The target is immunity protein Imm1 from Amycolatopsis, possibly a single domain of it.

Target sequence: MQLSVDTWDGVHVSFVEIGEPTLEQVLEAVDQLDSKIHTEVSVRRDEPFEYLTIAGGPEYFLVSGEGRDGSFPQLTTPDAGEGKVTLVVGGQSSEFNLTDVVRRDRIPGAVQQLFDGLTEDLPAPWVVE

Starting minibinder: SALEEVKKQKEVWKKKGDSRIVALLSEAIRYLKARDNGDDDDENDNLIRFYLSRALWWVKRLVKDWKDDPLVKLIERIKNQ

Structure prediction before any mutation:
């Protein structure tokens, strides 16, 4: 499994990669996300192929990926009400509905779900396409 | 070729002004070039899939009738090869 974190210096991006990351290493990388210098963490498994991306920060995160069955899960907050937040994802500012993003306390469970596997039958509050 | 078709789509999306999709396609092009030069191992194929799948996710979000979008059709064809 491969962990990747972006680092932005103006318009230039570089990546730090860690092979065989622990849950703790992934969470440490997520804690660097500030919608400015670090905007996207990805964790990829090559066999079976699946990945999760955790983007934005520091308070709200877009959590999306591709499951081993080719589905596209996204972790949501259905009870967040109306409202929007601006996150920087892949170095680009975007506005997101609060229902489409999550707070930090949901991230450990999302990473564990990737370690256990991403499939089309994930329960709410995952939304799977 | 897959490489030439992805390059064409990168230019289409550059004209649309979406630099996030352009960046993801640029990374996919990097690994498609490596594949055409003989670096066709499983890791390289997974990196091609990884960046194209992330671009696909954004197209689904940005385009109303995304199933008919030329980039979506290209990505699905590449992933199924």

All structures and binding effects described here are computed, not measured.

## Mutant 1: W57Y

The predicted consequence of W57Y for complex formation is a loss. Trp57, on the binder's helix 3, lies against the target's Leu62, Ser64 and Phe72. Tyrosine keeps the first two and hydrogen-bonds to the target's Gln74, but no longer reaches Phe72. The polar contact apparently cannot replace that nonpolar packing, and the starting design remains the running best.

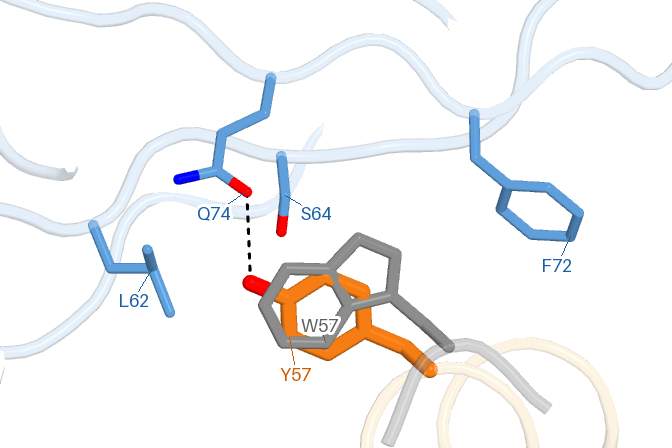
W57Y beside the target's Leu62, Ser64, Phe72 and Gln74, with the old side chain gray, the new one orange and target residues blue. Here and below, any dashes link polar atoms that lie close in one sampled model; the text counts only contacts that most of the models share.

## Mutant 2: R49M

In short, R49M is predicted to bind worse. The binder's Arg49, on helix 3, rests on the target's Phe49 and forms a salt bridge with its Glu66. Methionine preserves the packing but has no charge to offer the glutamate, which probably explains the loss. Arg49 stays.

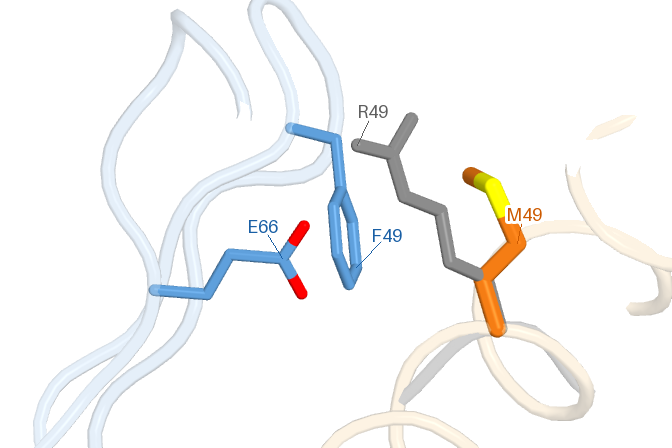
R49M with the target's Phe49 and Glu66.

## Mutant 3: S19Y/N46D/R54Y

Introduced into the running best, S19Y/N46D/R54Y produces a large predicted loss in binding. Originally, Ser19 on binder helix 2 hydrogen-bonds to the target's Gln92, while on helix 3 Asn46 bonds to the backbone of the target's Asp46 and Arg54 pairs with its Glu40. The mutant cannot be placed reliably. Putting an acid beside an acid and removing a salt bridge are plausible causes, but neither is tested alone.

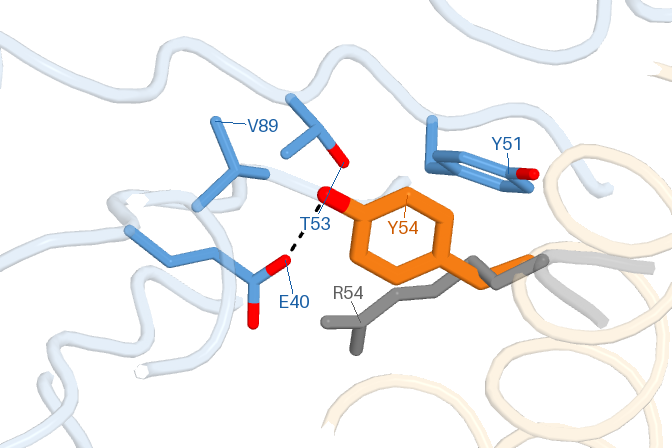
R54Y with the target's Glu40, Tyr51, Thr53 and Val89.

## Mutant 4: S53L

For S53L, the computed effect on complex formation is a large loss. Ser53, midway along binder helix 3, sits against the target's Tyr51 and hydrogen-bonds to its Glu66. Leucine merely presses on that glutamate, and the binder's Leu56 and Trp57 both lose the target's Phe72. The site appears to need a small polar side chain, so serine is retained.

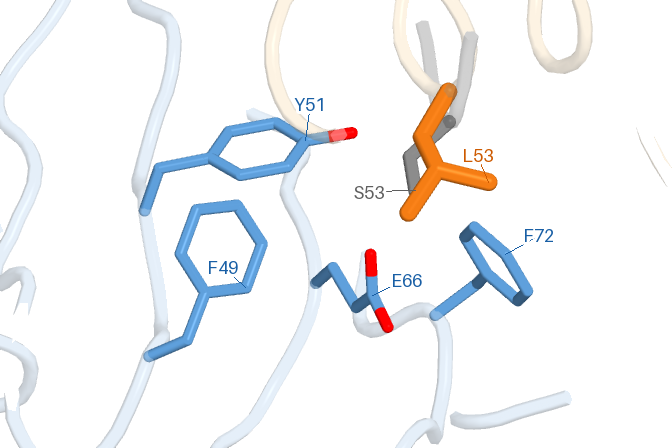
S53L among the target's Phe49, Tyr51, Glu66 and Phe72.

## Mutant 5: L47F

The short version for L47F is that predicted binding is worse. Leu47, on binder helix 3, lies along the target's Arg44. Phenylalanine keeps this contact and adds the target's Glu17, while the binder's Tyr51 reaches the target's Phe15 and Glu17. However, the binder's Arg20 and Asn46 lose hydrogen bonds to the target backbone. The larger ring may shift the binder at a net cost, and it is not kept.

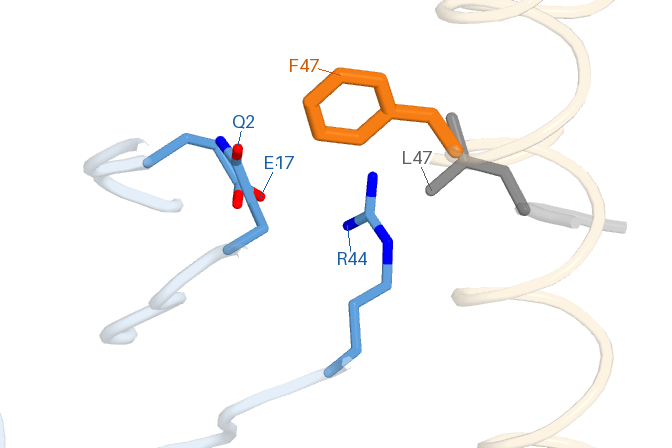
L47F with the target's Gln2, Glu17 and Arg44.

## Mutant 6: E43Q/L47I/R54Q

Placed in the running best, E43Q/L47I/R54Q lowers predicted binding. All three sites lie on binder helix 3. The glutamines give up the salt bridges from Glu43 to the target's Arg44 and from Arg54 to its Glu40, and Ile47 only grazes Arg44. Substitutions that look conservative thus remove both charge pairing and packing, although their shares of the loss cannot be separated.

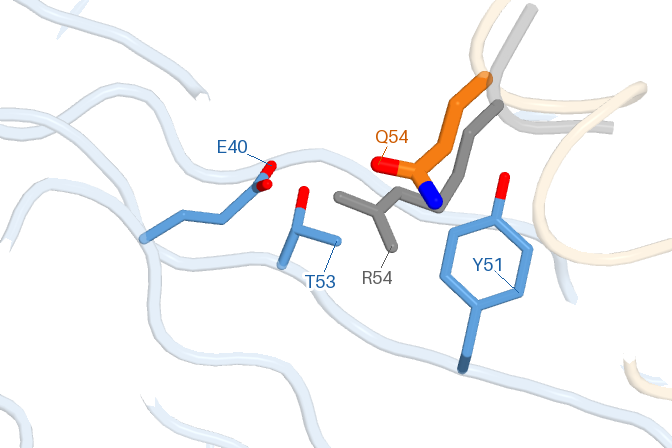
R54Q with the target's Glu40, Tyr51 and Thr53.

## Mutant 7: R20A/N46H/R61P

The modelled consequence of R20A/N46H/R61P is a loss in binding. Arg20, on binder helix 2, hydrogen-bonds to the target's Ser94 and to the backbone of its Val89 and Gln92; alanine only touches Gln92. On helix 3, His46 trades a bond to the target's Asp46 backbone for one to its Glu47. Pro61 gives up the target's Phe96 and may also distort the helix. Any of these could contribute, and none is carried forward.

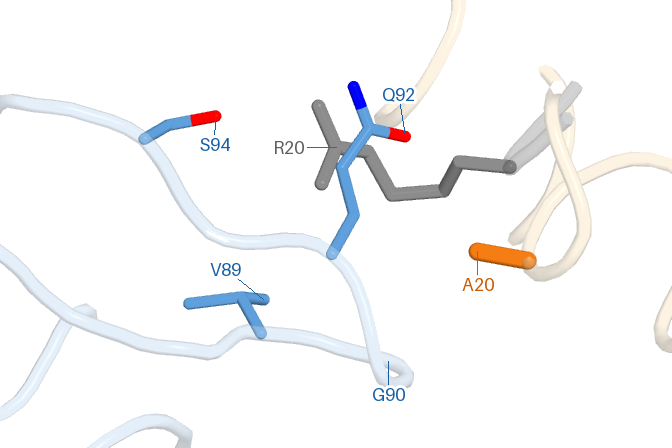
R20A with the target's Val89, Gly90, Gln92 and Ser94.

## Mutant 8: W57I

Put briefly, W57I is expected to bind far better. Isoleucine gives up tryptophan's contacts with the target's Leu62 and Ser64, but keeps Phe72 and settles against Gly65. Elsewhere on helix 3, Ser53 and the backbone of Arg54 gain hydrogen bonds to the target's Tyr51, and Lys60 reaches its Glu129. The binder's Arg61 moves from the target's Phe96 to Leu62 and Ser64.

A compact nonpolar side chain probably lets the helix seat more closely while still holding Phe72, which tyrosine fails to do. This mutant becomes the running best.

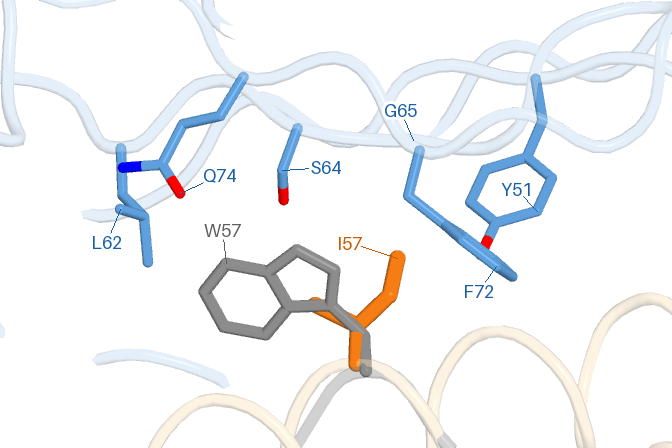
W57I among the target's Tyr51, Leu62, Ser64, Gly65, Phe72 and Gln74.

## Mutant 9: S53Q

Introduced into the running best, S53Q produces a large loss in computed binding. The binder's Ser53 now hydrogen-bonds to both Tyr51 and Glu66 of the target, whereas the glutamine mutant has no dependable docked position. Glutamine can form hydrogen bonds too, so its failure alongside leucine suggests that size is the constraint. Ser53 stays.

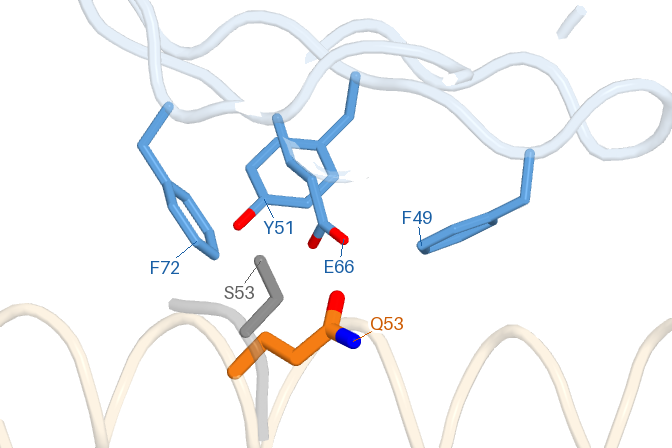
S53Q among the target's Phe49, Tyr51, Glu66 and Phe72.

## Mutant 10: F50M/S53Q/R61E

For F50M/S53Q/R61E, the predicted effect on complex formation is a loss. In the running best, Phe50 on binder helix 3 nestles among the target's Ser42, Arg44, Phe49 and Tyr51. The mutant docks differently, with Met50 on the target's Val89, Gly90 and Gln92, and neither Gln53 nor Glu61 in lasting contact. The changed pose may explain why the loss is smaller than for S53Q alone. The set is discarded.

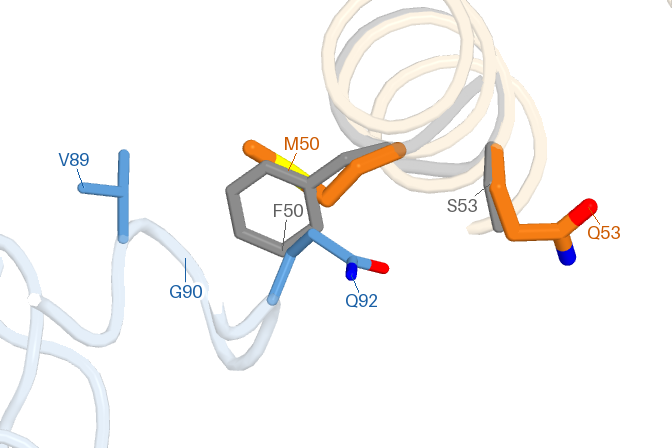
F50M and S53Q with the target's Val89, Gly90 and Gln92, the earlier binder superimposed on the mutant's pose.

## Mutant 11: N46I/R54I/W58F

The short version for N46I/R54I/W58F is that predicted binding is far worse. No trustworthy complex emerges, so only the old contacts of these helix 3 residues offer clues. Isoleucine side chains can reproduce neither Asn46's hydrogen bond to the target's Asp46 nor Arg54's salt bridge to its Glu40. Phenylalanine offers less surface than Trp58 to the target's Val89 and Phe96. Which change matters most is unresolved.

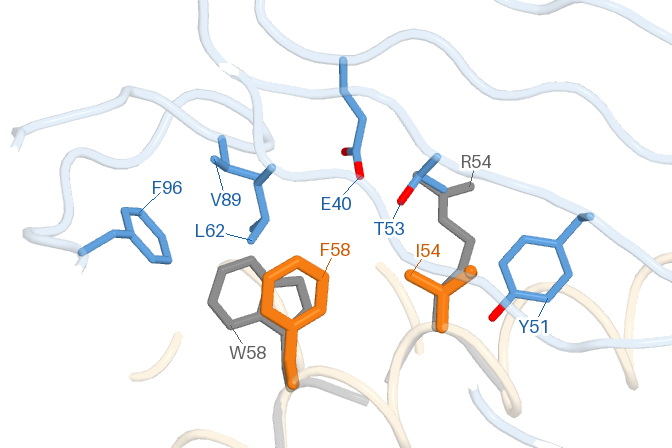
R54I and W58F, superimposed on the earlier pose, with the target's Glu40, Tyr51, Thr53, Leu62, Val89 and Phe96.

## Mutant 12: R61H

Added to the running best, R61H produces no net change in predicted binding. Like arginine, histidine at this helix 3 position lies against the target's Leu62 and hydrogen-bonds to its Ser64, and it also touches Phe96. The site seems to accept either way of combining packing with a hydrogen bond. With nothing gained, Arg61 is retained.

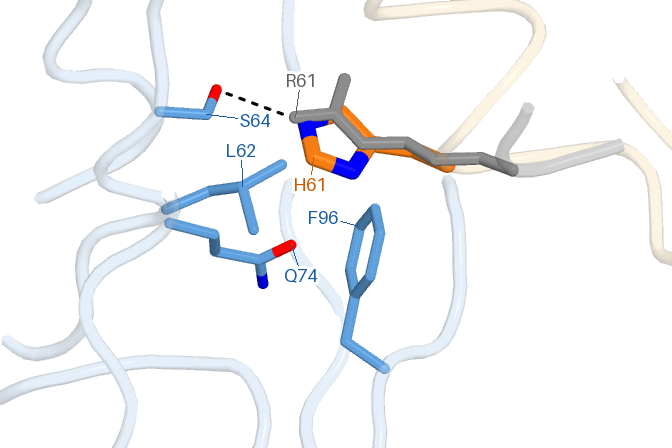
R61H with the target's Leu62, Ser64, Gln74 and Phe96.

## Mutant 13: F50W/K60E/R61M

The computed consequence of F50W/K60E/R61M is a large loss, and the mutant cannot be docked with confidence. Along binder helix 3, tryptophan may overfill the site occupied by Phe50, Glu60 replaces lysine's salt bridge to the target's Glu129 with a like charge, and Met61 cannot repeat arginine's hydrogen bond to its Ser64. These remain untested explanations, and the running best is unchanged.

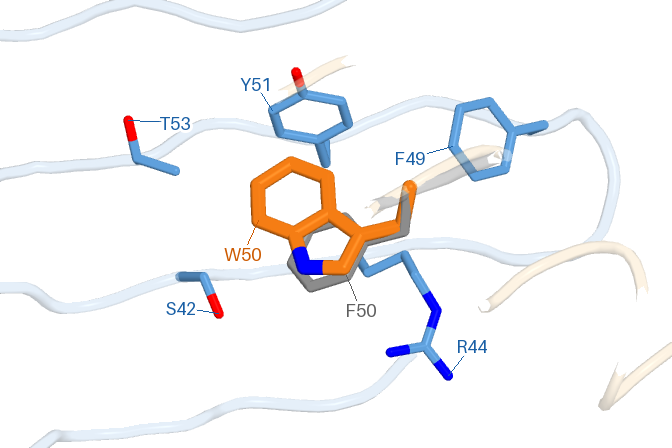
F50W, superimposed on the earlier pose, among the target's Ser42, Arg44, Phe49, Tyr51 and Thr53.

## Mutant 14: F50M

In brief, F50M on its own is expected to bind worse. Methionine still meets the target's Arg44, Phe49 and Tyr51, but misses Ser42. The binder's Arg54 also loses its backbone hydrogen bond to the target's Tyr51, and Leu56 slips off the target's Phe72. A flat, rigid ring probably fills this partly aromatic site better than a flexible chain. Phe50 stays.

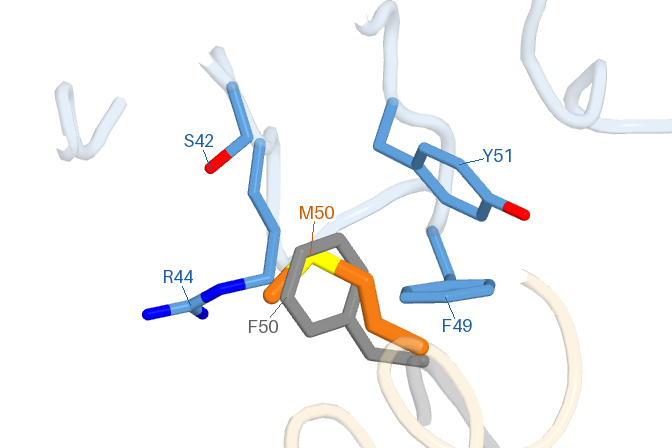
F50M among the target's Ser42, Arg44, Phe49 and Tyr51.

## Mutant 15: D18E/D42L/L56Y

Introduced into the running best, D18E/D42L/L56Y produces a predicted gain in binding. In a binder loop, Asp18 only brushes the target's Gln92, whereas the longer Glu18 hydrogen-bonds to it. On helix 3, Leu42 grazes the target's Glu47 where aspartate made no steady contact, and Tyr56 replaces leucine against its Phe72.

The new hydrogen bond, one less negative charge near an acidic target loop and aromatic packing could each help, but none is isolated. All three substitutions enter the running best.

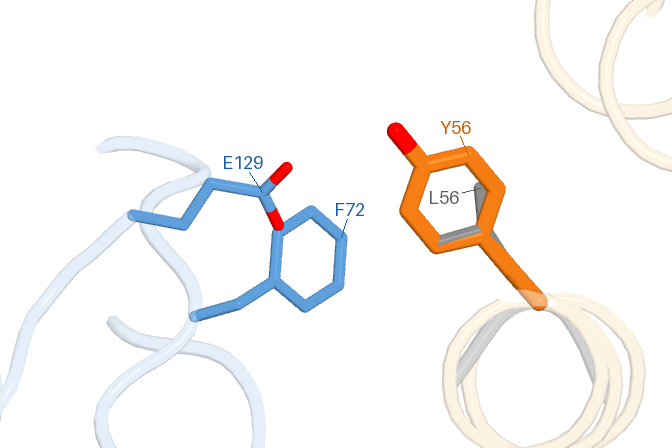
L56Y with the target's Phe72 and Glu129.

## Mutant 16: S19G/L47F/R54F

For S19G/L47F/R54F, the modelled effect on complex formation is a large loss. The binder adopts another pose. Gly19 leaves the target's Gln92 and only skims Arg44, Asp46 and Phe49. The binder's Phe47 moves from the target's Arg44 to Val89, Gln92 and Ser94, and Phe54 lands on its Trp8 and Val13, with no salt bridge to Glu40. Together the substitutions seem to undo the original alignment, and they are not kept.

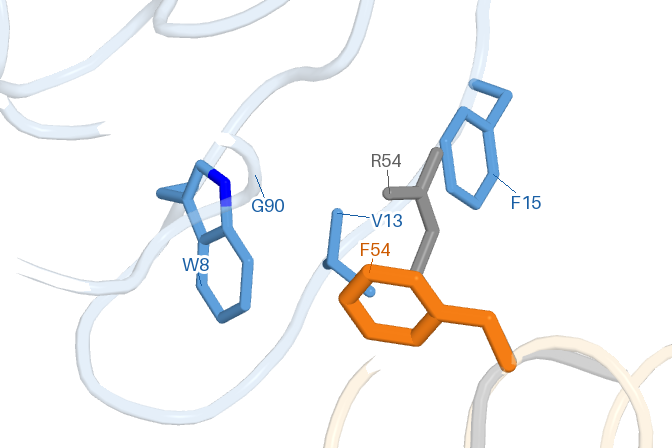
R54F with the target's Trp8, Val13, Phe15 and Gly90, the earlier binder superimposed on the mutant's pose.

## The resulting design

The best design overall is mutant 15, which carries D18E/D42L/L56Y/W57I. Its interface is modelled with confidence, and it is predicted to bind far better than the starting design.

Final sequence: SALEEVKKQKEVWKKKGESRIVALLSEAIRYLKARDNGDDDLENDNLIRFYLSRAYIWVKRLVKDWKDDPLVKLIERIKNQ

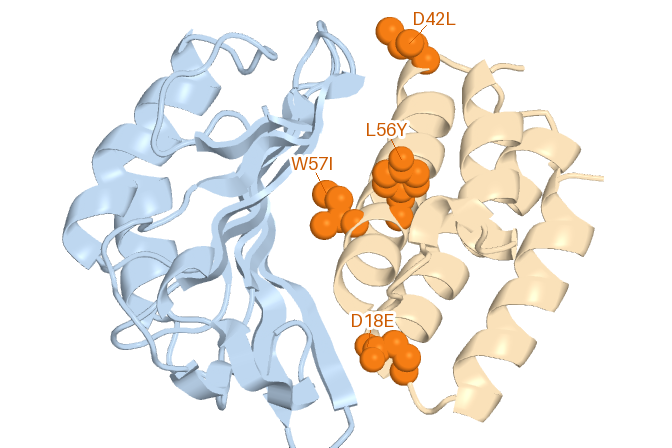
The final complex, with the target pale blue, the binder pale orange and the side chains that differ from the start shown as orange spheres.

## What the target asks of a binder

The predictions favor a helix fitted closely against the target's strands. Single substitutions give the clearest guidance. Binder position 57 prefers compact, nonpolar isoleucine against the target's Gly65 and Phe72. Position 53 needs small, polar serine for the target's Tyr51 and Glu66, position 50 does better with phenylalanine than methionine, and position 49 favors arginine paired with Glu66. Leucine suits position 47, while 61 accepts arginine or histidine.

Other preferences rest on modelled contacts and combined substitutions. The binder's Arg54, Lys60 and Lys79 meet the target's Glu40, Glu129 and Glu66, respectively. Its Tyr56 covers the target's Phe72, and Trp58 covers Leu62, Val89 and Phe96. Polar binder residues at 18 to 20 engage the target's Gln92, and Asn46 bonds to its Asp46.

The predictions argue against larger side chains at 53, aromatic rings at 47 or 57, and removing positive charges that face the target's glutamates. Extra contacts alone are no guarantee of improvement, and the largest predicted gain comes from making a side chain smaller.